Edits to an antibody Fv against a DUF3850 domain-containing protein

The target is a DUF3850 domain-containing protein from the Parcubacteria group.
Target sequence: MAIIRKKLWPKWFKIMMSGKQNVQMRLADFKIKPGDVLLLEEWDPEKKEYTGKLLRKKVKRVIKFNPLDFYTTKAIKKYGCYLIEF
Starting binder, heavy chain (HC) then light chain (LC), each numbered sequentially from its first residue: VH: EVQLVESGGGLVQPGGSLRLSCAASGFTISDYAIHWVRQAPGKGLEWVASIILRVRLTSYADSVKGRFTISADTSKNTAYLQMNSLRAEDTAVYYCARDTLGKSDDFYMDYWGQGTLVTVSS VL: DIQMTQSPSSLSASVGDRVTITCRASQSIGNDLAWYQQKPGKAPKLLIYSASTLQSGVPSRFSGSRSGTDFTLTISSLQPEDFATYYCQQLLVTPLTFGQGTKVEIK

The two are predicted to dock like this:
Amino acid sequence: MAIIRKKLWPKWFKIMMSGKQNVQMRLADFKIKPGDVLLLEEWDPEKKEYTGKLLRKKVKRVIKFNPLDFYTTKAIKKYGCYLIEF
Amino acid sequence: EVQLVESGGGLVQPGGSLRLSCAASGFTISDYAIHWVRQAPGKGLEWVASIILRVRLTSYADSVKGRFTISADTSKNTAYLQMNSLRAEDTAVYYCARDTLGKSDDFYMDYWGQGTLVTVSS
Amino acid sequence: DIQMTQSPSSLSASVGDRVTITCRASQSIGNDLAWYQQKPGKAPKLLIYSASTLQSGVPSRFSGSRSGTDFTLTISSLQPEDFATYYCQQLLVTPLTFGQGTKVEIK
Repeated sequence: MAIIRKKLWPKWFKIMMSGKQNVQMRLADFKIKPGDVLLLEEWDPEKKEYTGKLLRKKVKRVIKFNPLDFYTTKAIKKYGCYLIEF
Repeated sequence: EVQLVESGGGLVQPGGSLRLSCAASGFTISDYAIHWVRQAPGKGLEWVASIILRVRLTSYADSVKGRFTISADTSKNTAYLQMNSLRAEDTAVYYCARDTLGKSDDFYMDYWGQGTLVTVSS
Repeated sequence: DIQMTQSPSSLSASVGDRVTITCRASQSIGNDLAWYQQKPGKAPKLLIYSASTLQSGVPSRFSGSRSGTDFTLTISSLQPEDFATYYCQQLLVTPLTFGQGTKVEIK
């Protein structure tokens, strides 16, 4: 069970706190698995400082994928991608 | 047997300083989160500060930010709360508590110390 | 900050009564809620974590439930040792706020 610290901008921090979205998209440049703890530190990009708020989330599921396996760079730039949660 | 023992409380003048200790036994504090929670006389519980040693992360309540510093010495299996610029409203019993973050699937404070009284009075 | 509103602030009850204490979060906290019991002069003791899971060694007359942001602690048949103050706490986001407490007294 690993503990992983990540910055999160105030807009996304608020959304994650609300419980309306329980999904994060991150570059797969670190190890993470179900059962790990993700510590989301609210970080203000304008002040370049942490706000002091810390959101504590347990990882339920990790899906690694590369959008370029499915779409061209041009299509991704034009439309972006949805993450659809049921 | 899991135990937490607070010490270092006492009477101090406003503006003064105290350092509280939380000596842990029966577990290794570097595997858990440690919290300080205080309770003013006749009042409810107020979270004060946390340290998560595995990732060197500290957090503070706004009421103590800039005045209090939570720390730990893993060689002594002990957490500390350095309290500076103390005010009358800091008068409380201070508890330390163990949080199961990183050890359990869920978050909760499963063991608490007996508390140490801090009185800030002129 | 997430506010935890407990009700009632106090209640009087007799041994054998069913007691219900509620705690409302000002926003969603999922199941990241714990209940504690505190007797005078003593430290808090964990009763229930994850909203409804009973801590080891806690009598089965204690139970917890959740409906949205409303959380309930129930004591099915109050015993003499249950006269105490009860607190809820959210553990999702700092500050890790407590409710103001509910004092359960002998009638």
All structures and effects described here are computed, with each effect read from how a structure prediction model rates the interface; nothing has been measured.

1. True or false: HC L101I, made on the starting binder (the first template), strengthens binding to the target. Prediction: False; binding is essentially unchanged. Position 101 is in CDR-H3, where the leucine lies against I3, V37 and R56 of the target. The isoleucine keeps V37 and R56 but lets go of I3. The two side chains are equally greasy and nearly the same size, which probably explains why so little changes. The template keeps L101.

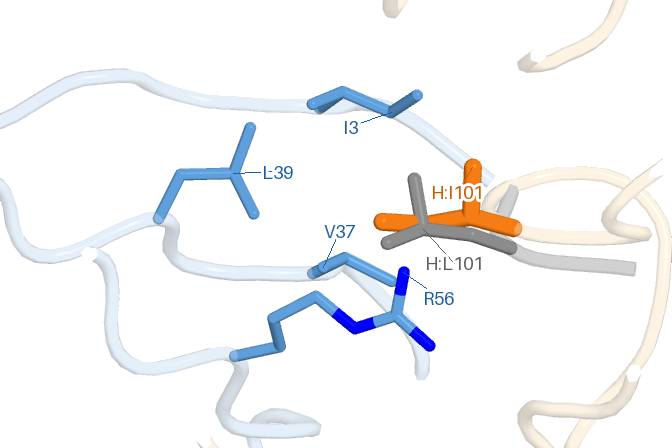
HC L101I in close-up, with the old side chain in gray, the new one in orange and target residues I3, V37, L39 and R56 in blue. Throughout, dashed lines are the polar contacts of just the one model drawn; the discussion ignores those that don't recur across predictions.

2. Does HC D99G + HC S104T render the binder less effective at binding the target? Prediction: Yes, less effective. Both positions are in CDR-H3. In the template, HC D99 forms a salt bridge with target R56, while HC S104 only grazes target M1 and K58. Glycine has no side chain, so it cannot make that salt bridge, and this loss is a likely reason for the drop. The edits are tested together, though, and the model places neither new residue with confidence, so their shares can't be separated. The template stays as it was.

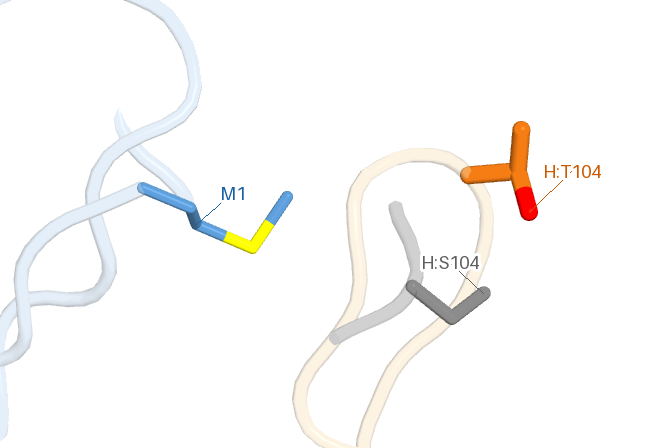
HC S104T in close-up beside target residue M1, with the variant laid onto the earlier design's pose.

3. Imagine a version of this binder that differs from the template only by HC G102R. How would its affinity for the target compare? Prediction: Much lower affinity than the template. HC G102 is in CDR-H3, lightly touching target M1, I3 and V37. The arginine has no reliable modelled position, so the contacts don't show what goes wrong. One inference is size: a long side chain now has to fit where there was none. The template keeps the glycine.

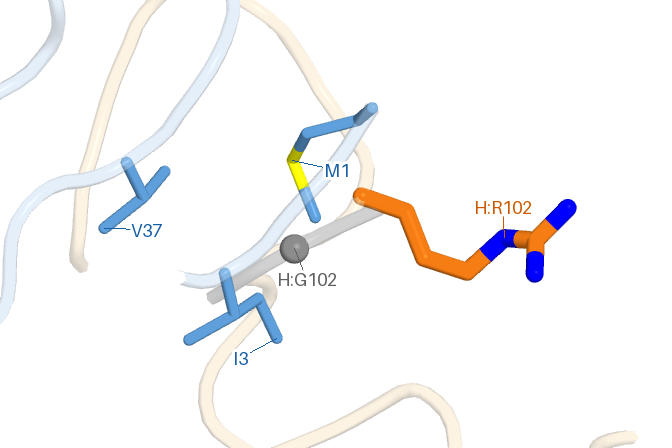
HC G102R in close-up, with target residues M1, I3 and V37.

4. Consider HC R54S + LC L92Y. Does the pair raise, lower or preserve binding to the target? Prediction: It raises it. In CDR-H2, HC R54 hydrogen-bonds to the backbone of target M1 and rests on I3; the serine keeps only a light touch on I3. In CDR-L3, LC L92 lies on target L55 and shares a backbone-to-backbone hydrogen bond with R56. The tyrosine gives up that bond, but its side chain reaches the backbone of target M16 and M17 and covers M17 and L55. Tyrosine can offer both a ring and a polar group, which suits this mixed surface, but this step alone doesn't show which edit helps. Both are carried into the new template.

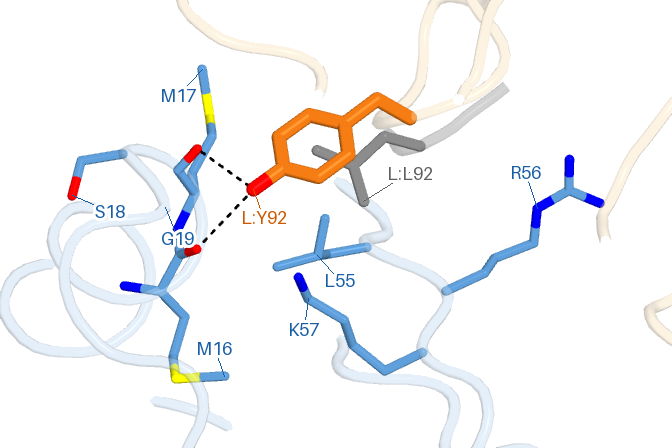
LC L92Y in close-up, with target residues M16, M17, S18, G19, L55, R56 and K57.

5. True or false: HC L57E strengthens binding to the target. Prediction: False; binding gets weaker. HC L57, in CDR-H2, covers target R5, L39, E41 and L54. The glutamate keeps only R5 and brings its negative charge close to that of target E41. The likely cost is the loss of a greasy side chain from a patch that includes two leucines, with the like charge adding to it. L57 stays in the template.

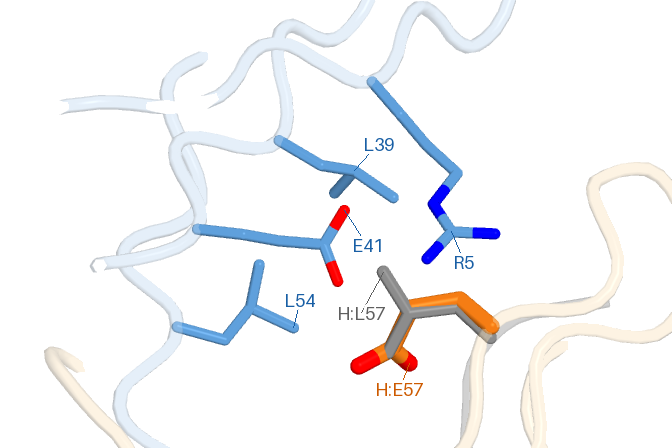
HC L57E in close-up, with target residues R5, L39, E41 and L54.

6. Does LC L96F render the binder less effective at binding the target? Prediction: No, more effective. LC L96 sits in CDR-L3 and, in the current template, makes only slight contact with target R56. The phenylalanine lies firmly against that arginine. Its larger, aromatic surface probably suits the long, positively charged side chain better. Elsewhere, HC K65 regains a hydrogen bond to the backbone of target T51. F96 joins the template.

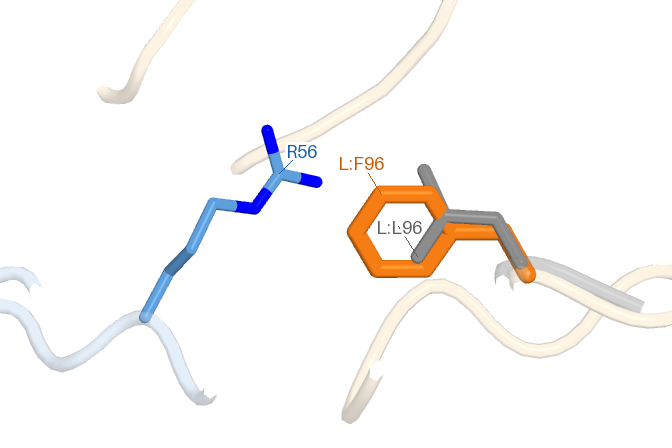
LC L96F in close-up, with target residue R56.

7. Imagine a version of this binder that differs from the template only by HC G102E. How would its affinity for the target compare? Prediction: Lower affinity than the template. In the template, the backbone of HC G102 hydrogen-bonds to target K58. The glutamate loses that bond and leans on target I3 instead. HC I52 also drops its contact with L39, although HC D105 and LC Y92 pick up new hydrogen bonds. As with arginine at this position, a plausible reason is that there is little room for a large side chain. Glycine remains.

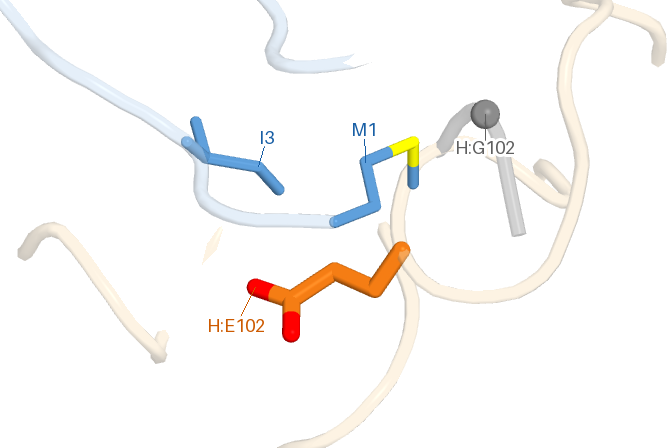
HC G102E in close-up, with target residues M1 and I3 and the old binder laid onto the new pose.

8. Consider HC V55D. Does it raise, lower or preserve binding to the target? Prediction: It lowers it, by a wide margin. HC V55 is in CDR-H2, where its side chain covers target I3 and R5 and its backbone hydrogen-bonds to R5. The aspartate still touches R5 but loses both I3 and the backbone bond, and neighboring HC R56 loses its own backbone bond to R5. A charged group is probably a poor neighbor for oily I3, and the nearby positive charge of R5 doesn't make up for it. The template keeps V55.

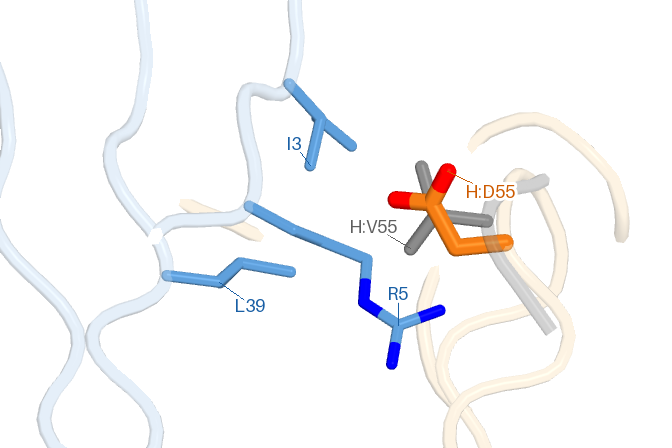
HC V55D in close-up, with target residues I3, R5 and L39.

9. True or false: HC L57R + LC Y92L strengthens binding to the target. Prediction: False; binding gets much weaker. The CDR-H2 arginine still covers R5, L39, E41 and L54 of the target and gains a salt bridge with E41, but it also sets its positive charge close to that of R5. In CDR-L3, replacing the tyrosine gives up the hydrogen bonds to the backbone of target M16 and M17 and the contact with M17. Lost polar contacts and a like-charge clash may both matter, but the pair leaves their shares open. Neither edit is kept.

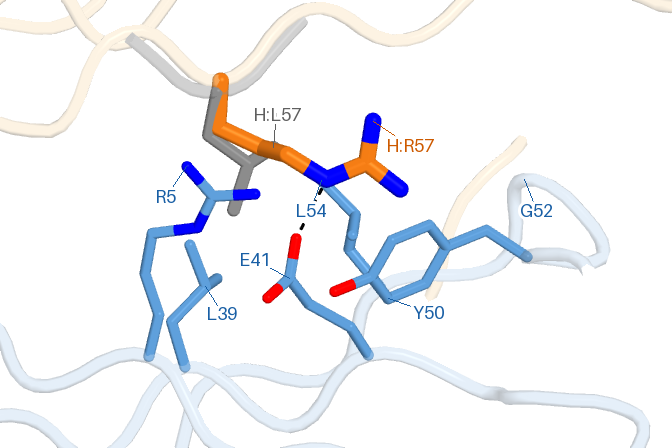
HC L57R in close-up, with target residues R5, L39, E41, Y50, G52 and L54.

10. Does LC Y92L, on its own, render the binder less effective at binding the target? Prediction: Yes, less effective. The leucine still rests on target L55 and recovers the backbone-to-backbone hydrogen bond with R56. It cannot replace the tyrosine's side-chain bonds to M16 and M17, and neighboring LC Q27 loses its contacts with M17 as well. Leucine has no polar group to offer, which probably accounts for much of the drop. Y92 stays in the template.

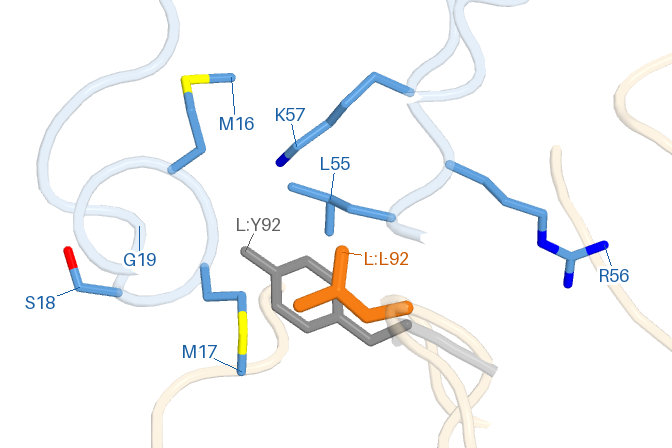
LC Y92L in close-up, with target residues M16, M17, S18, G19, L55, R56 and K57.

11. Imagine a version of this binder that differs from the template only by HC S59T. How would its affinity for the target compare? Prediction: Comparable affinity, roughly unchanged. HC S59, in CDR-H2, merely brushes target L54. The threonine hydrogen-bonds to the backbone of target G52, while LC Q27 loses its contact with M17. The gain and the loss may offset each other; in any case, serine and threonine are close in chemistry. The template keeps S59.

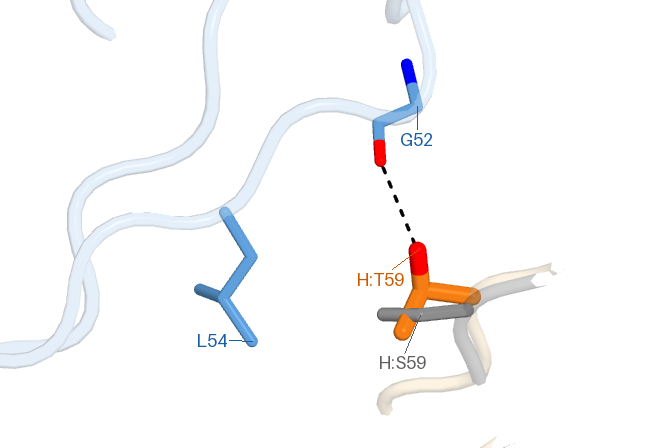
HC S59T in close-up, with target residues G52 and L54.

12. Consider HC L57A + LC S28G. Does the pair raise, lower or preserve binding to the target? Prediction: It lowers it. The CDR-H2 alanine reaches only target R5, leaving L39, E41 and L54 uncovered. In CDR-L1, LC S28 lightly touches target M17 and S18, and the glycine keeps just the touch on M17. Alanine is greasy but short, so lost coverage is the likelier cause, although the two edits aren't tested apart. The template is unchanged.

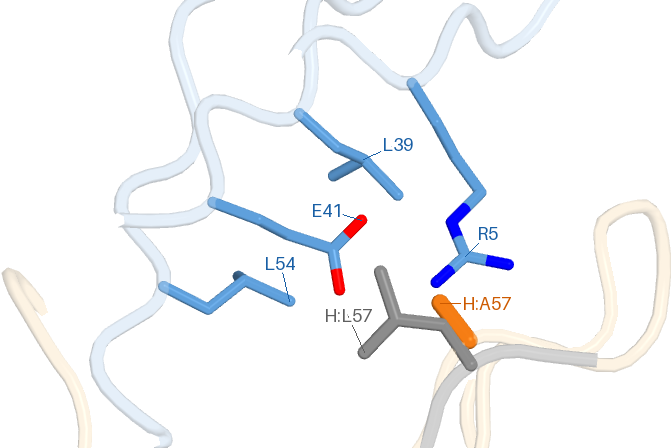
HC L57A in close-up, with target residues R5, L39, E41 and L54.

13. True or false: HC A33E strengthens binding to the target. Prediction: True, binding improves. HC A33 is in CDR-H1 and has no steady contact with the target. The glutamate forms a salt bridge with target R56, and the backbone of LC L91 also gains a hydrogen bond to that arginine. Placing a negative charge within reach of a positive one is the simplest explanation. E33 joins the template.

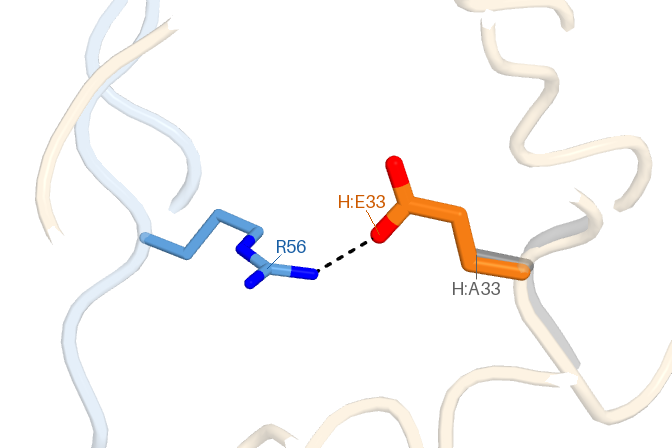
HC A33E in close-up, with target residue R56.

14. Does HC L57R, on its own, render the binder less effective at binding the target? Prediction: Yes, less effective. The arginine makes a salt bridge with target E41 and still covers R5, E41 and L54, but it loses L39 and sits close to the like charge of R5. The new salt bridge apparently doesn't repay the loss of a compact, greasy side chain. L57 stays.

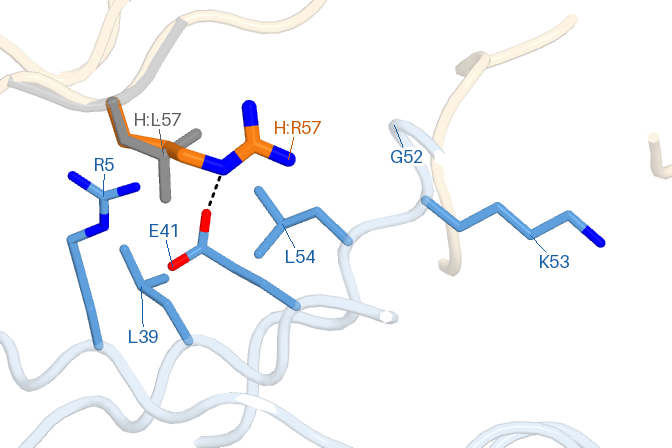
HC L57R in close-up, with target residues R5, L39, E41, G52, K53 and L54.

15. Imagine a version of this binder that differs from the template only by HC L101M + HC F107G. How would its affinity for the target compare? Prediction: Much lower affinity than the template. Both positions are in CDR-H3. The methionine touches I3, V37 and R56 of the target, where the leucine now reaches only I3. HC F107 covers V37, R56 and K57, and the glycine barely meets R56. Backbone hydrogen bonds from HC G102 to K58 and from LC L91 to R56 also disappear. Losing the large aromatic ring is the likelier cause, but the pair doesn't prove it. The template keeps both original residues.

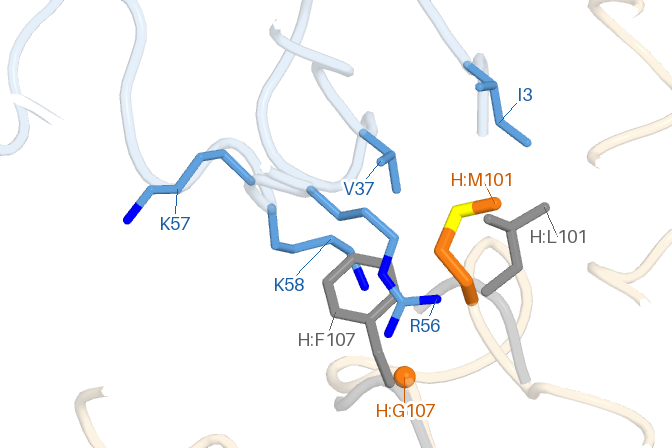
HC L101M and HC F107G in close-up, with target residues I3, V37, R56, K57 and K58.

16. Consider HC R56L. Does it raise, lower or preserve binding to the target? Prediction: It preserves it. This CDR-H2 arginine, not to be confused with the target's own R56, meets target R5 through its backbone. The leucine keeps that backbone hydrogen bond, which probably explains why the change of side chain matters little, even though LC L91 loses its bond to target R56. The template keeps the arginine.

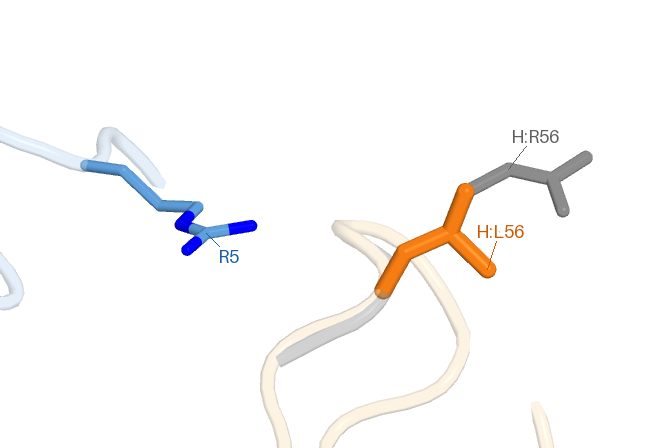
HC R56L in close-up, with target residue R5.

The overall best is the template left standing: the starting binder with HC R54S, LC L92Y, LC L96F and HC A33E. It is predicted to bind far better than the start, though the model is only moderately confident in its interface, and whether it binds at all is unknown.
Final binder, HC then LC: VH: EVQLVESGGGLVQPGGSLRLSCAASGFTISDYEIHWVRQAPGKGLEWVASIILSVRLTSYADSVKGRFTISADTSKNTAYLQMNSLRAEDTAVYYCARDTLGKSDDFYMDYWGQGTLVTVSS VL: DIQMTQSPSSLSASVGDRVTITCRASQSIGNDLAWYQQKPGKAPKLLIYSASTLQSGVPSRFSGSRSGTDFTLTISSLQPEDFATYYCQQLYVTPFTFGQGTKVEIK

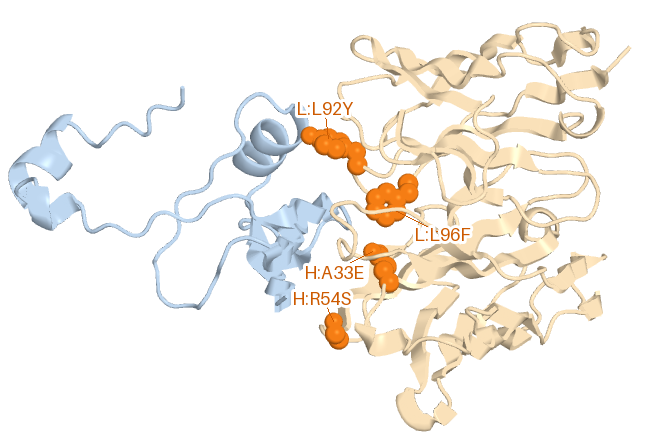
The whole final complex, with the target in pale blue, the binder in pale orange and the side chains that differ from the start as orange spheres.

What this target wants from a binder

The predictions favor a greasy, well-filled contact in CDR-H2. HC 57 should be leucine: glutamate and arginine each lower predicted binding, as does alanine when paired with LC S28G. HC 55 should stay a small greasy residue such as valine, since aspartate there is strongly disfavored.

Target R56 is the charged anchor. The predictions favor a negative charge at HC 33 and an aromatic ring at LC 96, both facing it. HC D99 also pairs with it and looks worth keeping, though its removal is tested only alongside S104T.

At LC 92, tyrosine is favored over leucine, because it combines a ring with side-chain hydrogen bonds to the M16 and M17 backbone. HC 102 should remain glycine, as both large charged replacements do worse. HC F107 is probably best left aromatic, though its loss is tested only together with L101M.

Some positions appear forgiving: HC L101I, S59T and R56L change little. The value of HC R54S remains open, because it is never tested apart from LC L92Y.

What to avoid, then, is charge within the greasy CDR-H2 patch, bulk at HC 102, and trading a well-covering side chain for a single new salt bridge.